User: The target is a DUF4440 domain-containing protein from Actinacidiphila, possibly a single domain of it, and the binder is a nanobody.

Target sequence: MGMDQVALEAALHDAEQRLQAAVRAGDAQELDRLLDDRVIYTGPDGSTMTKEEDLGAHRSRALAVEVFDQQDLHVTVVDSTGITRVLARLEGTAGGHPFKARLRYTRTWIHADGSWRVLAAHASAVPDLG

Starting nanobody: QVQLVESGGGSAQPGGSLRLSCAVSGSLLNLSAIGWFRQAPGKQRELVARIRRKGGIINYADSVKGRFTISRDNGWNTVYLQSNSLKPEDSAVYYCNVKEFFGSISIFIDYWGQGTQVTVSS

Modelled complex:
């Protein structure tokens, strides 16, 4: 028997926070635990990335996230499926280049074996308001 | 440190050919696409040709289709642009470009070479 709806939502909220913290820390071991092996990231231009490619970026220190300011986090749970949506402002370096971005993330999660893992992710760039 | 160095530019007669090369050094674990852009005086930089790593999809600008051919080596360390049937409107600085994708934060980084001049006499 699984957790009730409120508990599953709280656990998903916590899982999203752990994911963001792991990205900030470059913690590939924690990312490995939070990502389903089948996960595919899709970027704004349709480019894709697998779990192992993403972990490689963190392990190589090619990506360093210094600011990850979430503005809202919305959590939806239906049975074993979870969806997180978050608007975030990010700053850091990627491939030795500084970046600043404002993005809306949508992540689809699956609950199995007592934990939430990311199964799909997409982000859209959000233009700055004039 | 990723570095892109173009070569093979120069002058050509209308109808002539040039072969551009771009040497890519450094680690590119997250390479998403590699290609060529160009910029003529007073114009915006425009895509000429691009190869996406996933699926090998090639895109050409309409203005160069059938005349230009993009290719790369197996290791993604060199990209080429075979530019045939050159026209005066092909005169521009040609830039090599590599795009990296960092999926966990959905950020792209573009790397640019210093450019190589192509001049087609009128």

What is the site like?

Model: It combines strands, helices and loops. The nanobody meets it mostly through CDR3, covering hydrophobic target residues such as M49, L63 and F99 near the acidic D45, E53 and D54. Numbering is sequential along each chain, with no antibody scheme. Every structure and binding effect here is computed, not measured.

User: The first round makes S104R in CDR3. Determine whether predicted binding rises.

Model: No, it stays about flat, so the starting design remains the parent. Serine hydrogen-bonds to target D54 and H58. Arginine still engages both, now with a salt bridge to D54, and reaches target V23 and L31. Binder F102 loses target A57, however, which may offset the gains.

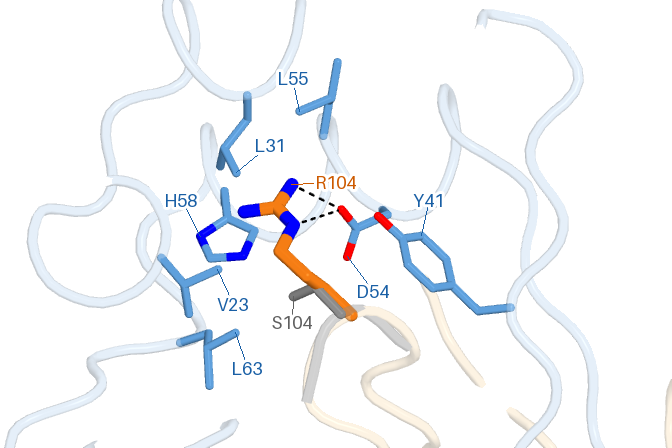
S104R near target Y41, D54 and H58, with the old side chain gray, the new one orange and target residues blue. Only one of the repeated predictions is pictured each time, with dashes for its possible hydrogen bonds; the text follows the consensus of the predictions, so the two can differ.

User: Is the variant with L29F in CDR1 and F101A in CDR3 a stronger predicted binder than the parent?

Model: No, weaker, and it has no reliable pose. L29 only grazes target G56 and S60, whereas F101 lies across target G43, S47, T48 and M49. Losing that ring is the likelier cause, though the edits are not separated.

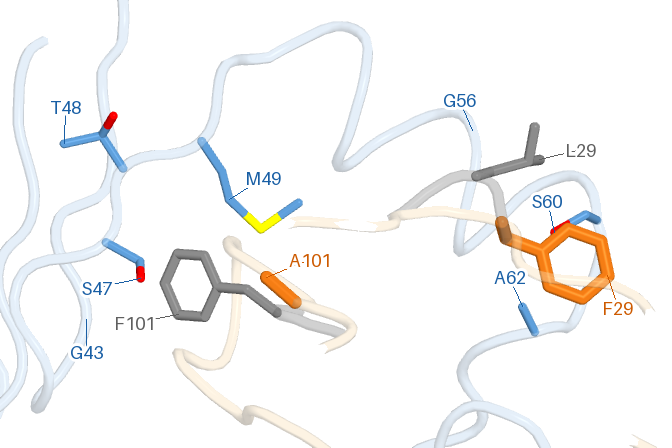
L29F and F101A with target G43, S47, T48, M49 and G56.

User: With S106W in CDR3, is modelled binding tightened or loosened?

Model: Loosened, by the look of it, and the placement becomes uncertain. Serine just brushes target T42, L103, Y105 and A123. Tryptophan probably needs more room than these strands leave.

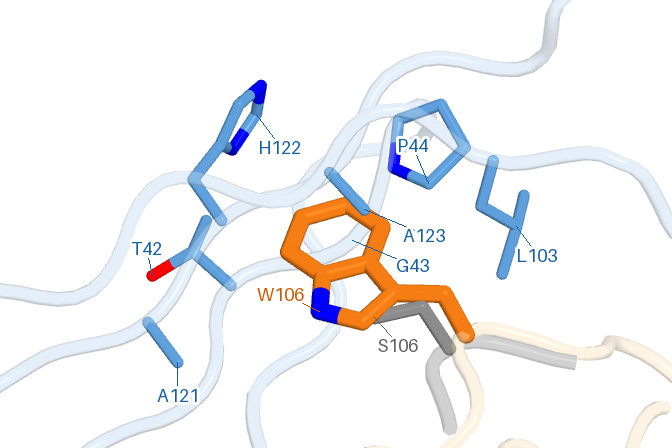
S106W beside target T42, L103 and A123.

User: Does predicted binding rise after F108L in CDR3?

Model: Yes, it rises, and this becomes the parent. Leucine keeps phenylalanine's contacts with target P44 and D45 but gives up S47. Meanwhile, packing against target Y41 passes from binder S104 to F101. A smaller side chain may let CDR3 settle better, but the contacts offer no clear explanation.

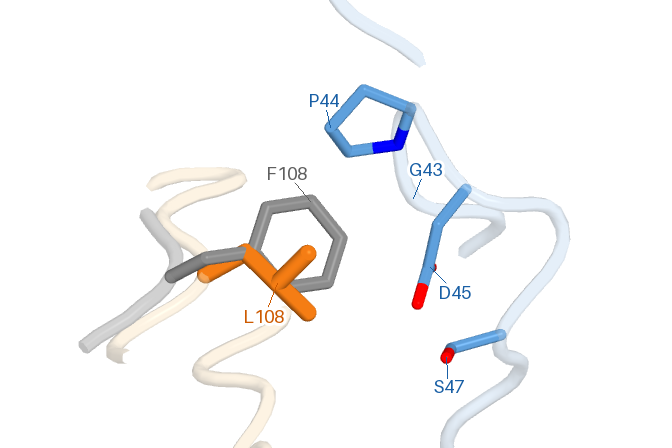
F108L against target P44, D45 and S47.

User: Is the variant with N30L in CDR1 and S106G predicted to bind more strongly?

Model: Yes, more strongly, and both edits carry forward. Asparagine rests on target M49, while leucine also reaches A57, a good match for two nonpolar side chains. Glycine, like serine, only skims the target around L103 and A123, and may ease the loop's fit. Either edit could be responsible.

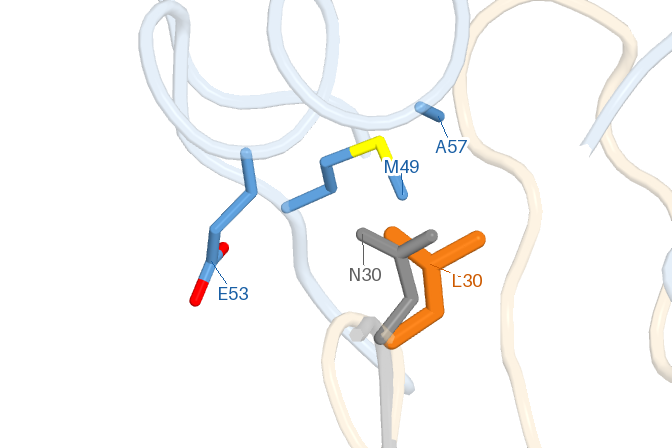
N30L near target M49, E53 and A57.

User: Do L30E and, in CDR3, G103S tighten or loosen the modelled binding?

Model: They appear to loosen it. Glutamate loses leucine's hold on target M49 and A57, plausibly because a charge suits that patch poorly. Serine adds hydrogen bonds to target S47 and packing on T48 and M49, where glycine made little contact. But binder S32, R52 and K54 lose their hydrogen bonds to target S47, D45 and T48, respectively.

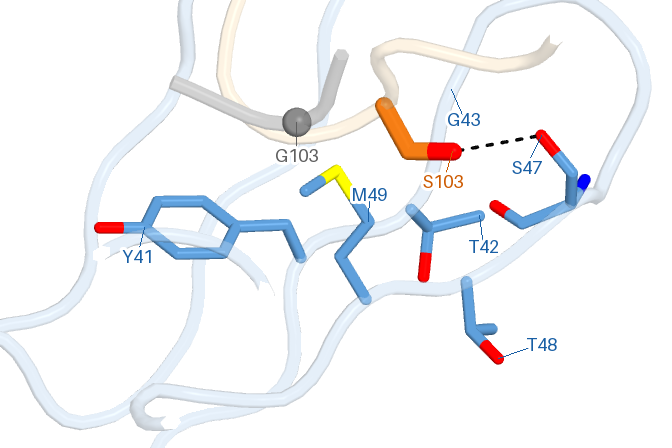
G103S beside target S47, T48 and M49.

User: Determine whether predicted binding rises after F101Y and F102Y, both in CDR3.

Model: No, it stays roughly level, and the parent is unchanged. Both rings keep their packing. Y101 adds hydrogen bonds to the backbone of target T42 and G43, and Y102 to that of G95. These may only repay the cost of taking the hydroxyls out of water.

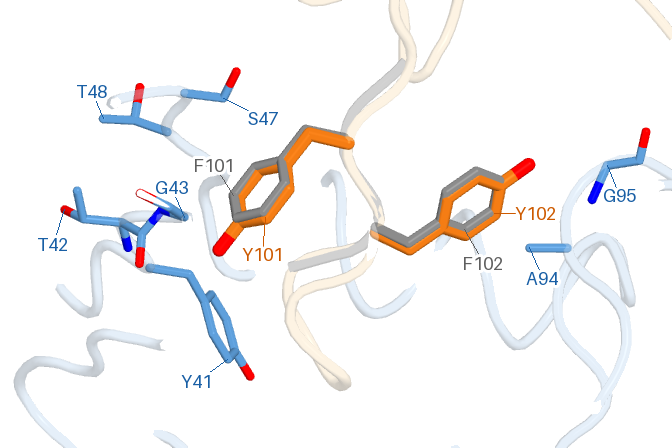
F101Y and F102Y with target T42, G43, A94 and G95.

User: Is the variant with I105F and I109H, also in CDR3, expected to bind more strongly?

Model: No, more weakly. Phenylalanine keeps target L63 and L90 and adds V23, H58 and V65, but loses isoleucine's contact with F99. At 109, histidine keeps target A94 but loses H97. The isoleucines may simply fit these hydrophobic surfaces better, though neither edit is tested alone.

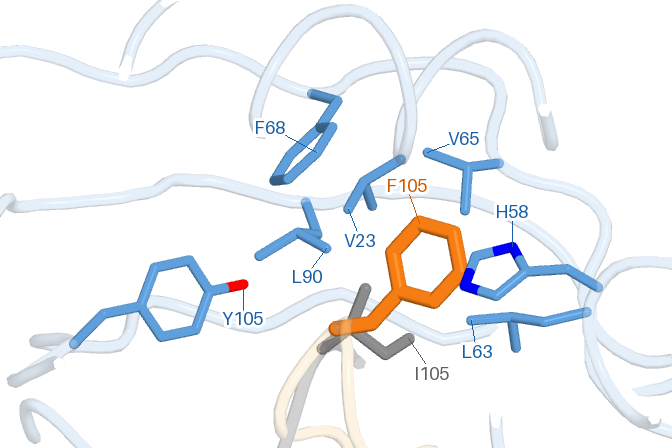
I105F among target V23, H58, L63, V65 and L90.

User: With G106P and Y111N in CDR3, is predicted binding tightened or loosened?

Model: Loosened, and by a wide margin. Proline presses on target A121, H122 and A123 and may constrain a loop that glycine leaves flexible. Asparagine loses tyrosine's packing on target H97 and its hydrogen bond to the G95 backbone. Both could contribute.

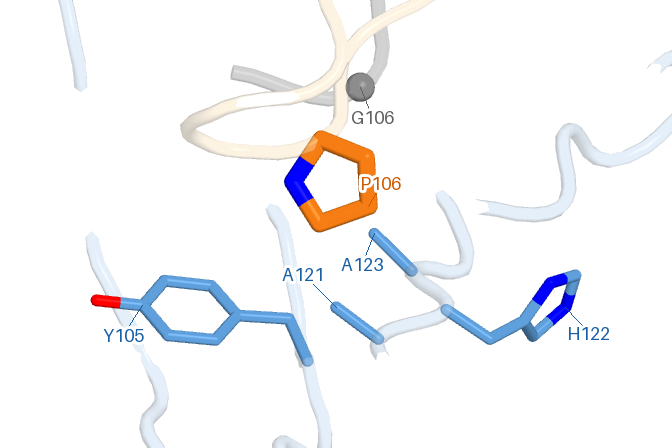
G106P against target A121, H122 and A123.

User: Does predicted binding rise after K99R in CDR3 together with F102Y?

Model: Yes, it rises, making this the parent. Lysine hardly reaches target D45, whereas arginine forms a salt bridge with it. Y102 retains the packing on target A62, L63 and A94 and again bonds to the G95 backbone. Since F102Y brought no gain alongside F101Y, the salt bridge is the more tempting explanation, but it is not isolated.

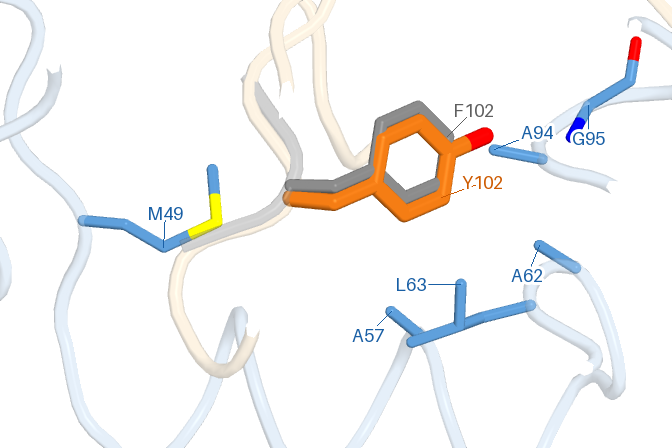
F102Y near target A62, L63, A94 and G95.

User: Is the G103D variant a stronger predicted binder than the parent?

Model: No, far weaker. Aspartate fills space by target Y41 and M49 that glycine leaves open, bringing its negative charge close to target D54. Binder S104 loses a hydrogen bond to D54, and binder L29 leaves target G56. Repulsion and crowding are the likely causes.

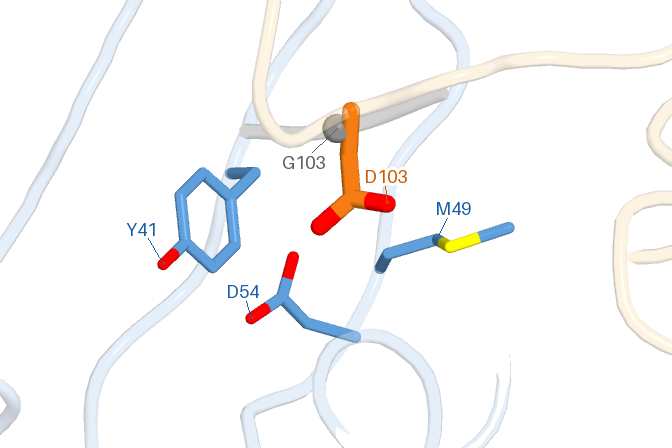
G103D beside target Y41, M49 and D54.

User: Do G106E and I107R in CDR3 tighten or loosen modelled binding?

Model: They seem to loosen it greatly. Glutamate gains a hydrogen bond to the backbone of target A123, which glycine only skims. Arginine keeps isoleucine's contact with target F99 but loses L103. The backbone hydrogen bond to target Y105 also moves from binder I105 to S104, suggesting that the bulkier, charged pair distorts the loop.

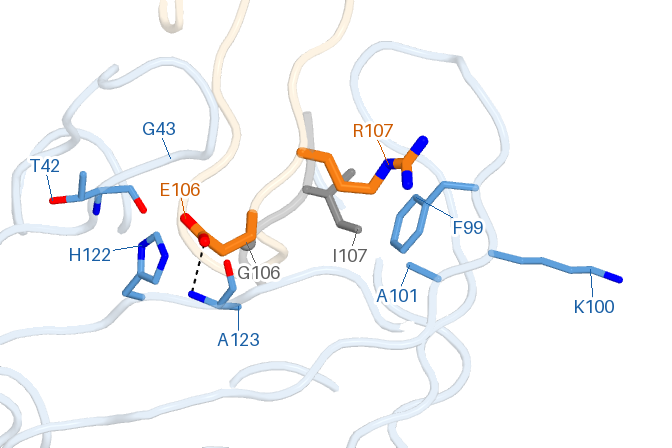
G106E and I107R near target F99, H122 and A123.

User: Determine whether predicted binding rises when S32R in CDR1 accompanies G103D.

Model: No, it falls steeply, with no dependable pose. The edits remove the serine that hydrogen-bonds to target S47 and restore the aspartate that sat near target D54. G103D is very damaging alone, so arginine's own effect is unclear, beyond failing to rescue it.

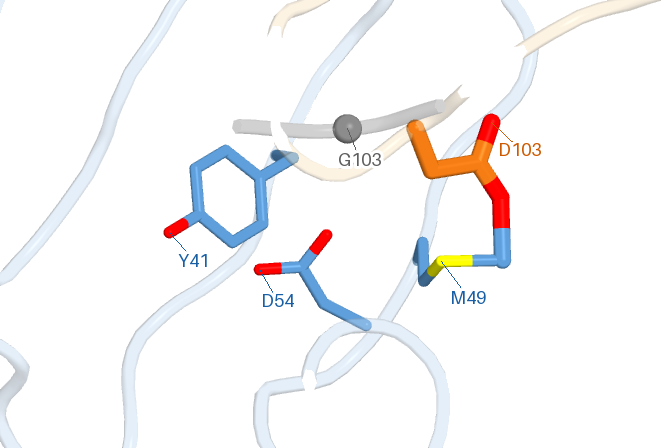
G103D with target Y41, M49 and D54.

User: Is the variant with S104Q and L108R expected to bind more strongly?

Model: No, much more weakly, and the pose shifts. Glutamine still bonds to target D54 and packs on Y41, M49 and L63, but loses serine's bond to H58. Arginine trades leucine's packing on target P44 and D45 for a salt bridge to D45. Binder L30, S32 and R52 lose contacts too, which may outweigh the gains. Length alone at 104 is a doubtful explanation, since arginine was tolerated there.

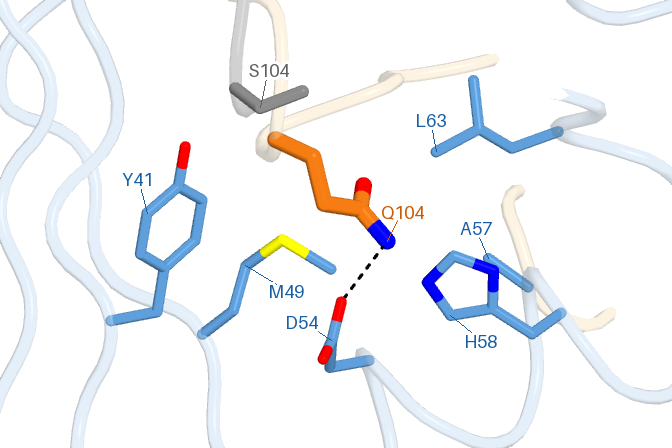
S104Q near target Y41, M49, D54 and H58, with the old binder laid onto the new pose.

User: With R99D and F101Y, is predicted binding tightened or loosened?

Model: Sharply loosened, it appears. Aspartate replaces the salt bridge to target D45 with a like charge, and binder R50 pairs with D45 instead. Y101 keeps its packing and bonds to the target backbone at T42 and G43, as in the earlier level round, so the charge reversal is the probable cause.

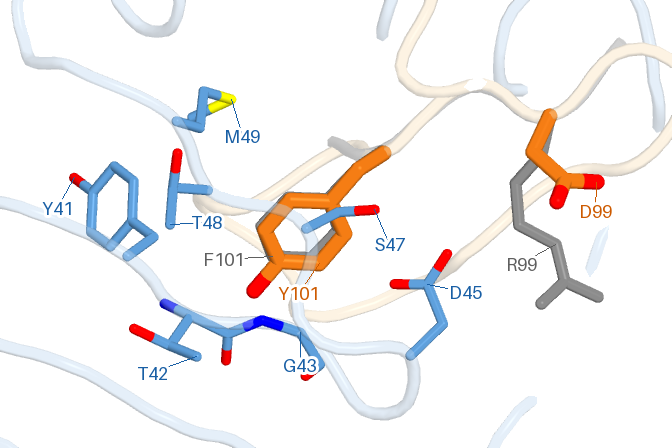
R99D and F101Y with target T42, G43 and D45.

User: Which design comes out best overall?

Model: The one carrying N30L, K99R, F102Y, S106G and F108L. It is predicted to bind far better than the start, with a confidently modelled interface.

Final sequence: QVQLVESGGGSAQPGGSLRLSCAVSGSLLLLSAIGWFRQAPGKQRELVARIRRKGGIINYADSVKGRFTISRDNGWNTVYLQSNSLKPEDSAVYYCNVREFYGSIGILIDYWGQGTQVTVSS

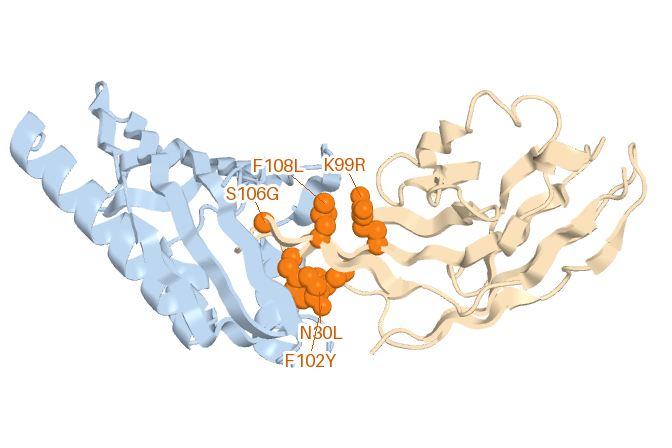
The whole final complex, with the target pale blue, the binder pale orange and side chains that differ from the start as orange spheres.

User: What does this target want from a binder?

Model: The predictions favor aromatic rings at binder 101, across the target's Y41 to M49 stretch, at 102 against L63 and A94, and at 111 against H97. They favor aliphatic side chains at 30 by target M49, at 108 by P44, and at 105, 107 and 109 along the surface formed by L90, F99, L103 and A94.

Target D45, E53 and D54 are well served by binder R99, K54 and S104, respectively, while binder S32 and R52 add hydrogen bonds to target S47 and the D45 backbone. Binder 103 and 106 do best as glycine. Avoid acids at 99 and 103, bulk at 106, and charges in place of the hydrophobic contacts. Many of these preferences come from paired edits, so the evidence is most direct for leucine at 108 and against aspartate at 103 and tryptophan at 106.